Mutating a nanobody against a SnoaL-like domain protein

Our target is a SnoaL-like domain protein from Gimesia aquarii: MTNRDLTLCFIERFCAGDVEGLVSILAENLQFRGPFHQFESREGYLTCLRHDPPVPSQFQVVSITESEDQVAVFFEYQKSNESVLIAQLFKCFDNQITEILLVFDGRGFVPD

Our starting nanobody, numbered sequentially rather than by an antibody scheme, is: EVQLVESGGGLVQAGGSLRLSCVASGISVATDQLAWYRQPPGNERDWVATILNFLRFYADSVKGRFTVSRDNAKNTLYLQMNSLEPEDTATYYCWDHDNKIWGQGTLVTVSS

The predicted pose of the binder on its target:
Amino acid sequence: MTNRDLTLCFIERFCAGDVEGLVSILAENLQFRGPFHQFESREGYLTCLRHDPPVPSQFQVVSITESEDQVAVFFEYQKSNESVLIAQLFKCFDNQITEILLVFDGRGFVPD
Amino acid sequence: EVQLVESGGGLVQAGGSLRLSCVASGISVATDQLAWYRQPPGNERDWVATILNFLRFYADSVKGRFTVSRDNAKNTLYLQMNSLEPEDTATYYCWDHDNKIWGQGTLVTVSS
């Protein structure tokens, strides 16, 4: 499985709400960084998702770029009349994701 | 009919914690863009936090102290408030952005 395929698998399973389907593709020592949460293990990340699983949703990949052990993905999360642009940077090793950096534009969700 | 009913407010000493609930009917907390606002006595309503599916946003004044969450099975939105300060004294409101509906509010009083 290529690093590109691995990260697309992550996004597909995440957006489908398939939290248990993420176990095999995440490294035990996963490092996750987002705007409001950080996790230093797969179990920490998955425990969070199990308590508040993603609701199944549609997404559209805007761009995906791979270099060495990293994959950068830009995708749109679809909600009815709106979409949210999300960027994630993945690091991969030995057919597992070892790092995830999550970035998104929060301006539409913060009142002026 | 859409309804949002807040509860869990009360009197708490500075440094304490409190968990607010917003029970929703007629909408889904899993899919709607929901928010917490607060109105300090004699002041305008201020944004506190927003939740949309897997996305979470916080006002700078509450980052690291407050956490928004939900229980989709109970159709309930939560606000966990830690390290409370007297400046957090306000009536707290639940807001459904999709339907433009407010809850009735729940009063939080933080004493020094």
């Amino acid at each position: 499985m290529t690093n590109r395929d691995l990260t697309l698998c992550f996004i597909e399973r995440f957006c489908a709400g398939d939290v248990e389907g993420l176990v095999s593709i995440l490294a035990e020592n996963l490092q996750f960084r987002g705007p409001f949460h950080q996790f230093e293990s797969r179990e920490g990340y998955l425990t969070c998702l199990r308590h508040d699983p993603p609701v199944p949703s549609q997404f559209q990949v805007v761009s995906i770029t791979e270099s060495e052990d990293q994959v950068a993905v830009f995708f749109e999360y679809q909600k009815s009349n709106e979409s949210v642009l999300i960027a994630q940077l993945f690091k991969c090793f030995d057919n597992q994701i070892t790092e995830i950096l999550l970035v998104f534009d929060g301006r539409g969700f913060v009142p002026d | 009919e859409v309804q949002l009913v807040e509860s869990g407010g009360g009197l708490v000493q500075a440094g304490g914690s409190l968990r607010l609930s917003c029970v929703a009917s007629g909408i889904s907390v899993a899919t709607d863009q929901l928010a917490w606002y607060r109105q300090p006595p004699g002041n305008e309503r201020d944004w506190v936090a927003t939740i949309l599916n897997f996305l979470r946003f916080y006002a700078d004044s509450v980052k690291g102290r407050f956490t928004v969450s939900r229980d989709n099975a109970k159709n309930t939105l939560y606000l966990q408030m830690n390290s409370l300060e007297p400046e957090d004294t306000a009536t707290y409101y639940c807001w459904d952005h999709d339907n433009k509906i407010w809850g009735q509010g729940t009063l939080v009083t933080v004493s020094s």

Every structure and binding effect here is predicted from computer-built interfaces, not measured.

1. We begin with T50N+F57Y, in the binder's CDR2. T50 hydrogen-bonds to the backbone of target F109, while F57 rests against target F36, F104, G106 and F109. With both mutations, the binder is predicted to bind better, so this variant becomes our reference. N50 only grazes target G106, and Y57 keeps target F36 and G106. Binder W95 gains target P111, while binder W47 loses target V110. These contacts don't explain the gain, and neither mutation can claim it alone.

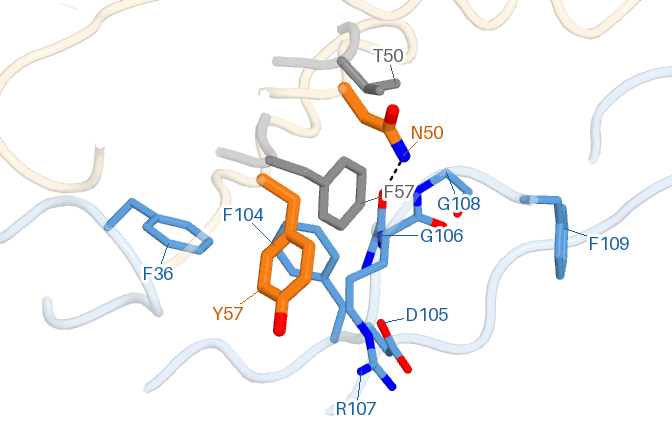
T50N+F57Y near target F36, G106 and F109, with old side chains gray, new ones orange and target residues blue. In every panel, a dashed line is a polar contact in that particular model; the text goes by what most predictions agree on, which may be fewer bonds.

2. Next comes L52Y, where the CDR2 leucine lies against target Y77 and K79. Compared with the reference, predicted binding is far worse. The tyrosine can't be placed reliably; its ring may be too bulky here.

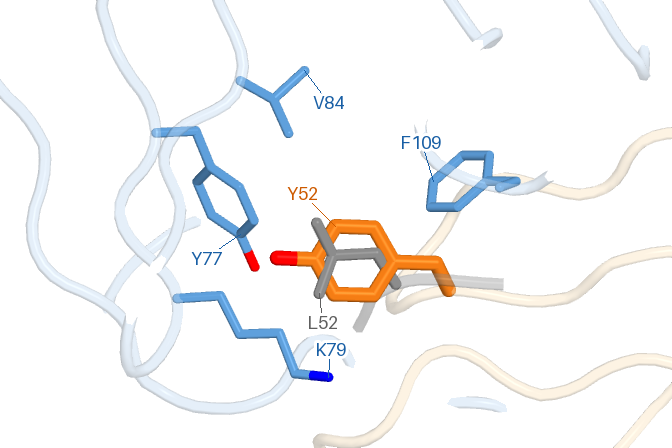
L52Y beside target Y77, K79, V84 and F109.

3. L52I+R56T changes that same leucine along with CDR2's R56, which forms a salt bridge with target D52. Predicted affinity is greatly diminished, and no dependable structure emerges. Losing the charge pair could be responsible, as could isoleucine's branching near the backbone.

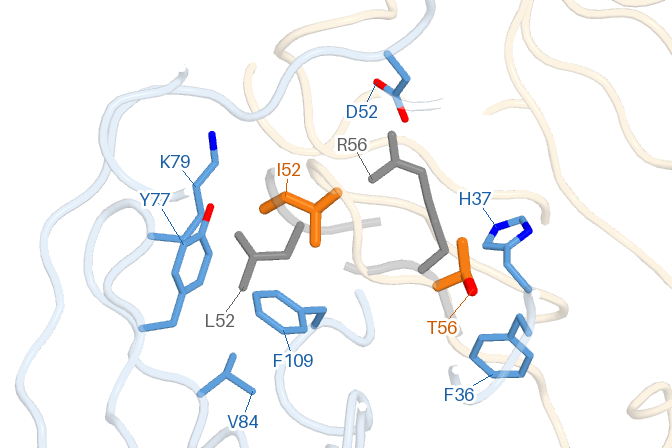
L52I+R56T with target D52, Y77 and K79.

4. Now take A30Y+L52D. In CDR1, A30 just brushes target V55, while binder L52 contacts target Y77 and K79. The pair decreases the binder's predicted affinity. Yet Y30 meets target V55 and hydrogen-bonds to the backbone of target P53 and P54, and the new aspartate forms a salt bridge with target K79. Elsewhere, binder F54 loses target P54. Perhaps the new polar bonds don't repay the cost of shedding water and giving up hydrophobic contact.

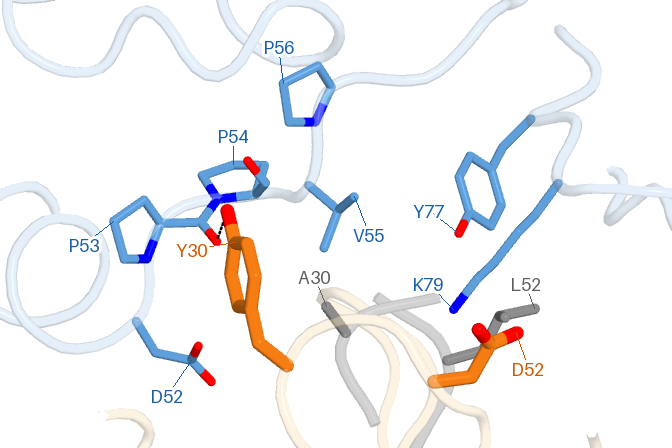
A30Y+L52D among target P53, P54, V55 and K79.

5. In N50E+Y57Q, we replace an asparagine that skims target G106 and a tyrosine lying against target F36 and G106. If we do, the binder is expected to bind far worse. The geometry is uncertain, but burying a charge or removing an aromatic ring could each be costly.

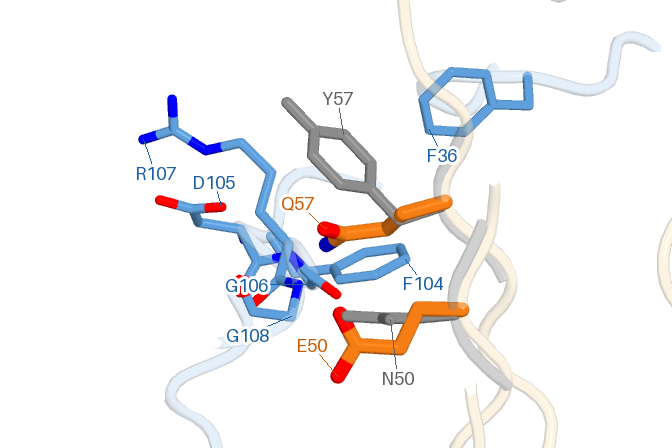
N50E+Y57Q laid onto the earlier design's pose, near target F36, F104 and G106.

6. Over in CDR3, D98Y replaces the aspartate that pairs with target K79. Against the reference, computed binding comes out worse. We can't say where the ring settles, but a neutral tyrosine cannot keep the salt bridge, which probably matters.

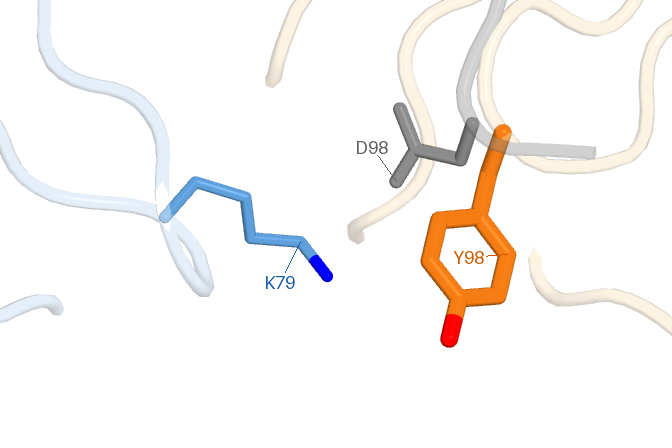
D98Y and target K79.

7. With L52K+R56N, we revisit the leucine beside target Y77 and K79 and the arginine paired with target D52. Modelled affinity falls far below the reference, with no trustworthy arrangement to inspect. The lysine may repel target K79, and asparagine lacks the charge for arginine's salt bridge.

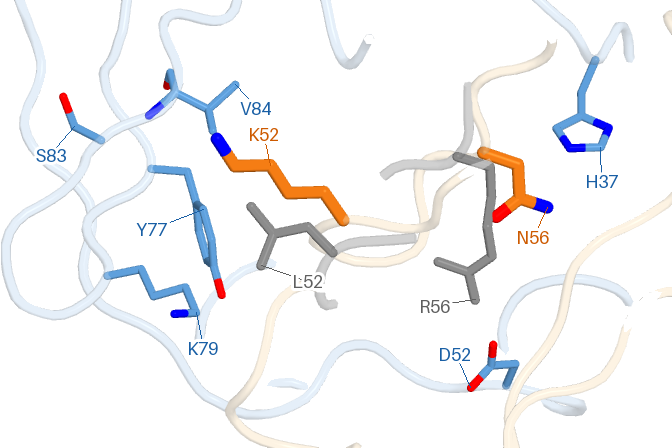
L52K+R56N overlaid on the earlier design's pose, with target D52, Y77 and K79.

8. Consider N53Y+F54M, in CDR2. Binder N53 nestles against target V55 and Y77, hydrogen-bonding to the valine's backbone and to the tyrosine. Binder F54 sits among target F14, P54, Y77 and I86. These mutations sharply decrease predicted affinity. The new contacts are unresolved; tyrosine may crowd a small polar site, and methionine may fill the neighbouring pocket less well than a ring.

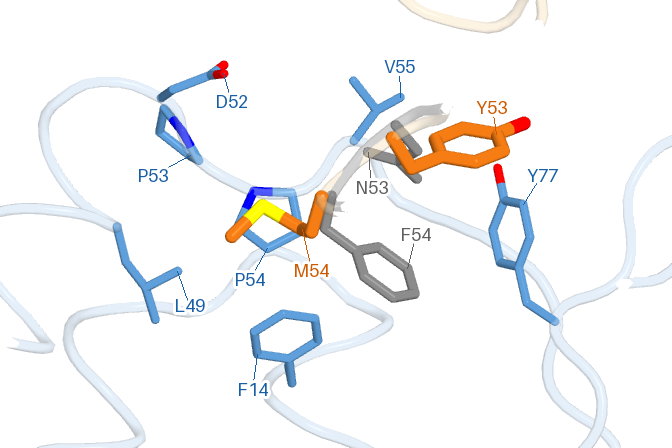
N53Y+F54M placed on the earlier design's pose, near target F14, P54, V55 and Y77.

9. What about N53D, at that same asparagine bonded to target V55 and Y77? With this one mutation, the binder is predicted to bind far worse, and its placement is unclear. Aspartate is similar in size but charged, and its side chain cannot donate a hydrogen bond, so the amide itself probably matters.

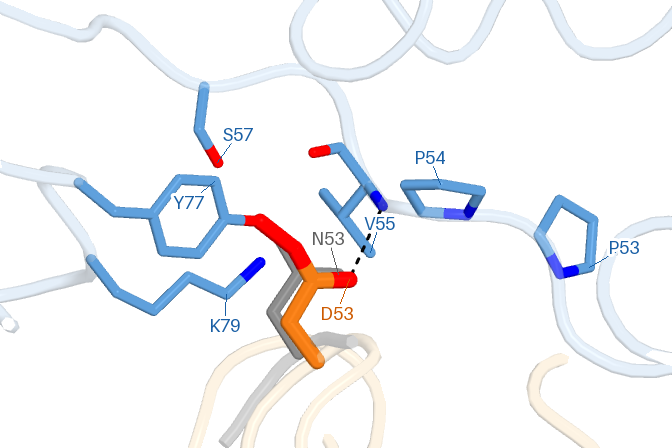
N53D beside target V55, S57 and Y77.

10. H97I replaces a CDR3 histidine that hydrogen-bonds to target E82. Set beside the reference, the prediction is weaker binding. Isoleucine leans on target F109 instead, and that hydrophobic contact apparently doesn't make up for the polar one.

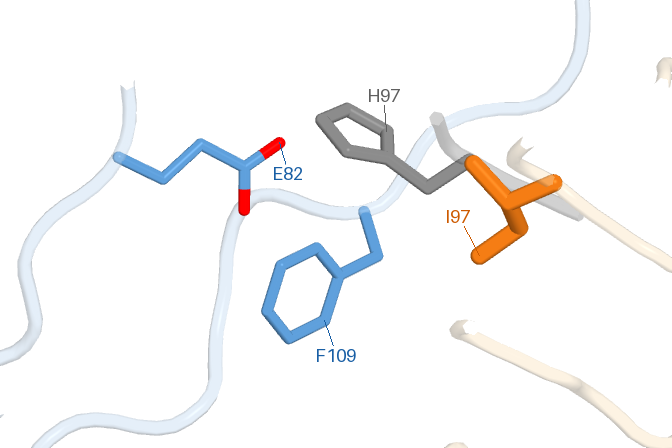
H97I with target E82 and F109.

11. In A30P+L55I, the alanine lightly touches target V55, and the CDR2 leucine lies across target strand residues V84, I86 and F104. Expected affinity is much reduced. Without a reliable structure, we can only suggest that proline distorts CDR1 or that isoleucine fits this hydrophobic surface poorly.

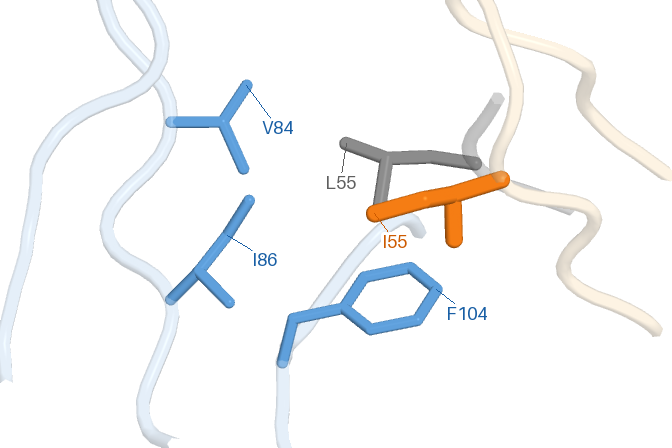
L55I laid onto the earlier design's pose, beside target V84, I86 and F104.

12. Now W95Y, where the CDR3 tryptophan rests on target P111. This mutation greatly lowers the binder's computed affinity, leaving the new contacts uncertain. The smaller ring may cover the proline less well or give the binder's own loop less support.

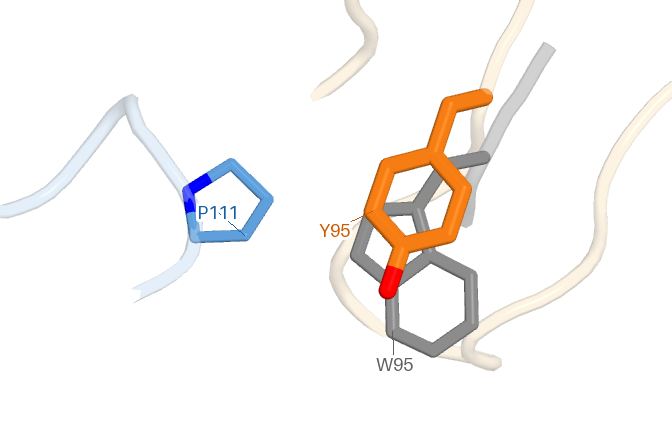
W95Y and target P111.

13. F54W+Y58T changes the CDR2 phenylalanine surrounded by target F14, P54, Y77 and I86, and the tyrosine against target F36. If we make both, the binder is predicted to bind better, and this becomes the reference. W54 keeps those pocket contacts and also reaches target F75 and L102. T58 still touches target F36, which now meets binder R56 and T67 in place of Y57 and K63. Fuller occupation of the hydrophobic pocket is a plausible reason, though we can't separate the two mutations.

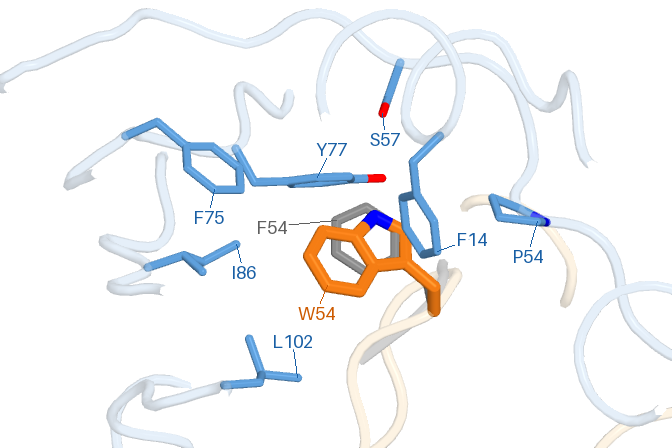
F54W among target F14, P54, F75, Y77, I86 and L102.

14. N53G+Y57A replaces the asparagine bonded to target V55 and Y77, and the tyrosine now touching target P35, F104 and G106. Relative to the reference, modelled binding is far worse. No clear binding mode emerges, plausibly because both side-chain hydrogen bonds and an aromatic surface are gone.

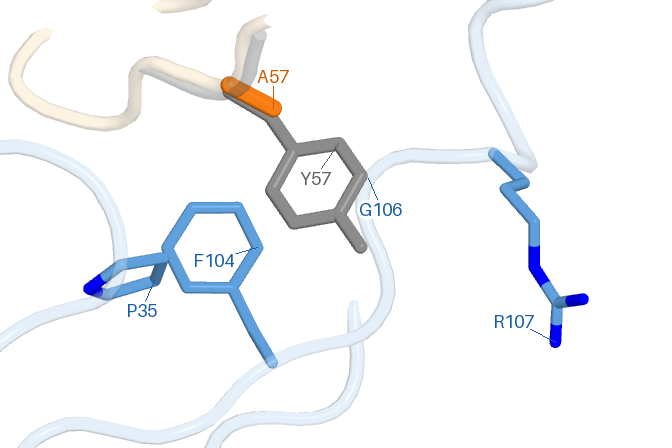
Y57A overlaid on the earlier design's pose, near target P35, F104 and G106.

15. Y57G+H97R changes that same tyrosine, against target P35, F104 and G106, plus the histidine bonded to target E82. Predicted affinity drops steeply, and the structure is in doubt. Arginine could in principle pair with the glutamate, but it may be too long, or losing the ring may outweigh any benefit.

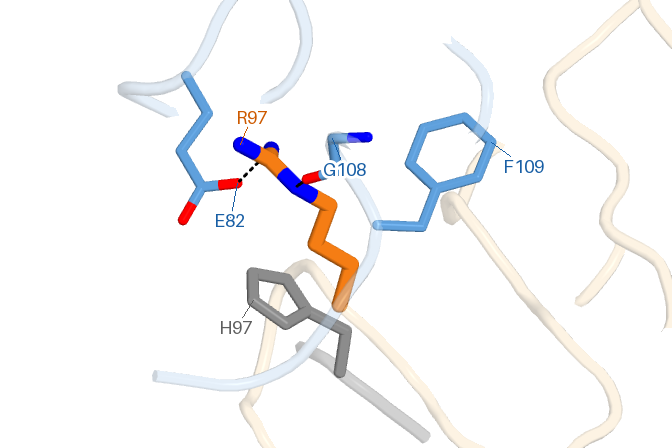
H97R with target E82, G108 and F109.

16. N50T restores the starting threonine. In the reference, N50 hydrogen-bonds to the backbone of target G106 and touches target F109. The mutation increases the binder's predicted affinity, and we keep it. T50 both contacts target F109 and bonds to its backbone. Binder Q33 and W47 gain hydrogen bonds to the target backbone at G108 and F109, respectively. Target P111 trades binder W95 for W47, and binder Y57 leaves target P35. Threonine seems to seat this helical stretch of the target more snugly.

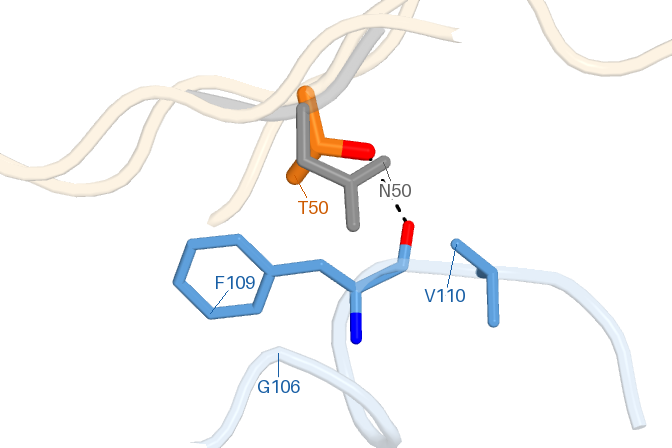
N50T beside target G106, F109 and V110.

The best design overall carries F54W+F57Y+Y58T and is predicted, with a confidently modelled interface, to bind far better than the start: EVQLVESGGGLVQAGGSLRLSCVASGISVATDQLAWYRQPPGNERDWVATILNWLRYTADSVKGRFTVSRDNAKNTLYLQMNSLEPEDTATYYCWDHDNKIWGQGTLVTVSS

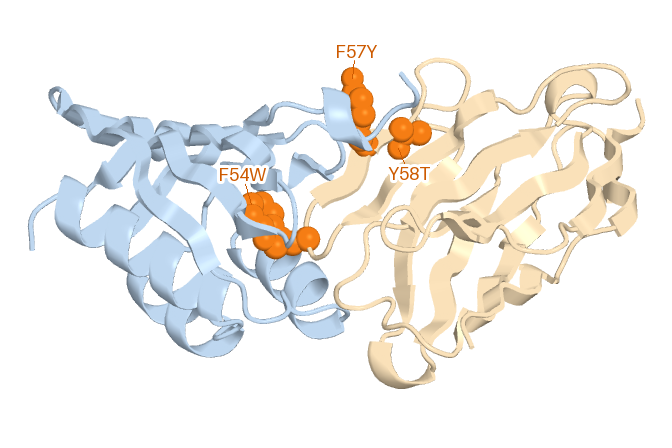
The whole final complex, with the target pale blue, the binder pale orange and side chains that differ from the start as orange spheres.

So what does this target want? The predictions favor an interface carried by CDR2. They favor a large aromatic at binder position 54, with tryptophan reaching target F75 and L102, and a ring at 57 against target F104 and G106. Remember, though, that W54 and T58 arrive together, and Y57 is never tested alone. Leucines at binder 52 and 55 cover the neighbouring target strands.

Around that hydrophobic core, the predictions favor specific polar partners: binder T50 for the backbone of target F109, and a neutral amide at binder 53 for target V55 and Y77. They also favor keeping binder R56, H97 and D98, which in various models pair with target D52, E82 and K79, respectively, along with binder W95.

They argue against tyrosine at binder 52, 95 or 98, aspartate at 53 and isoleucine at 97. From paired mutations, and so less certainly, they also discourage a charge at 50 or 52, and removing the charge at 56 or the ring at 57.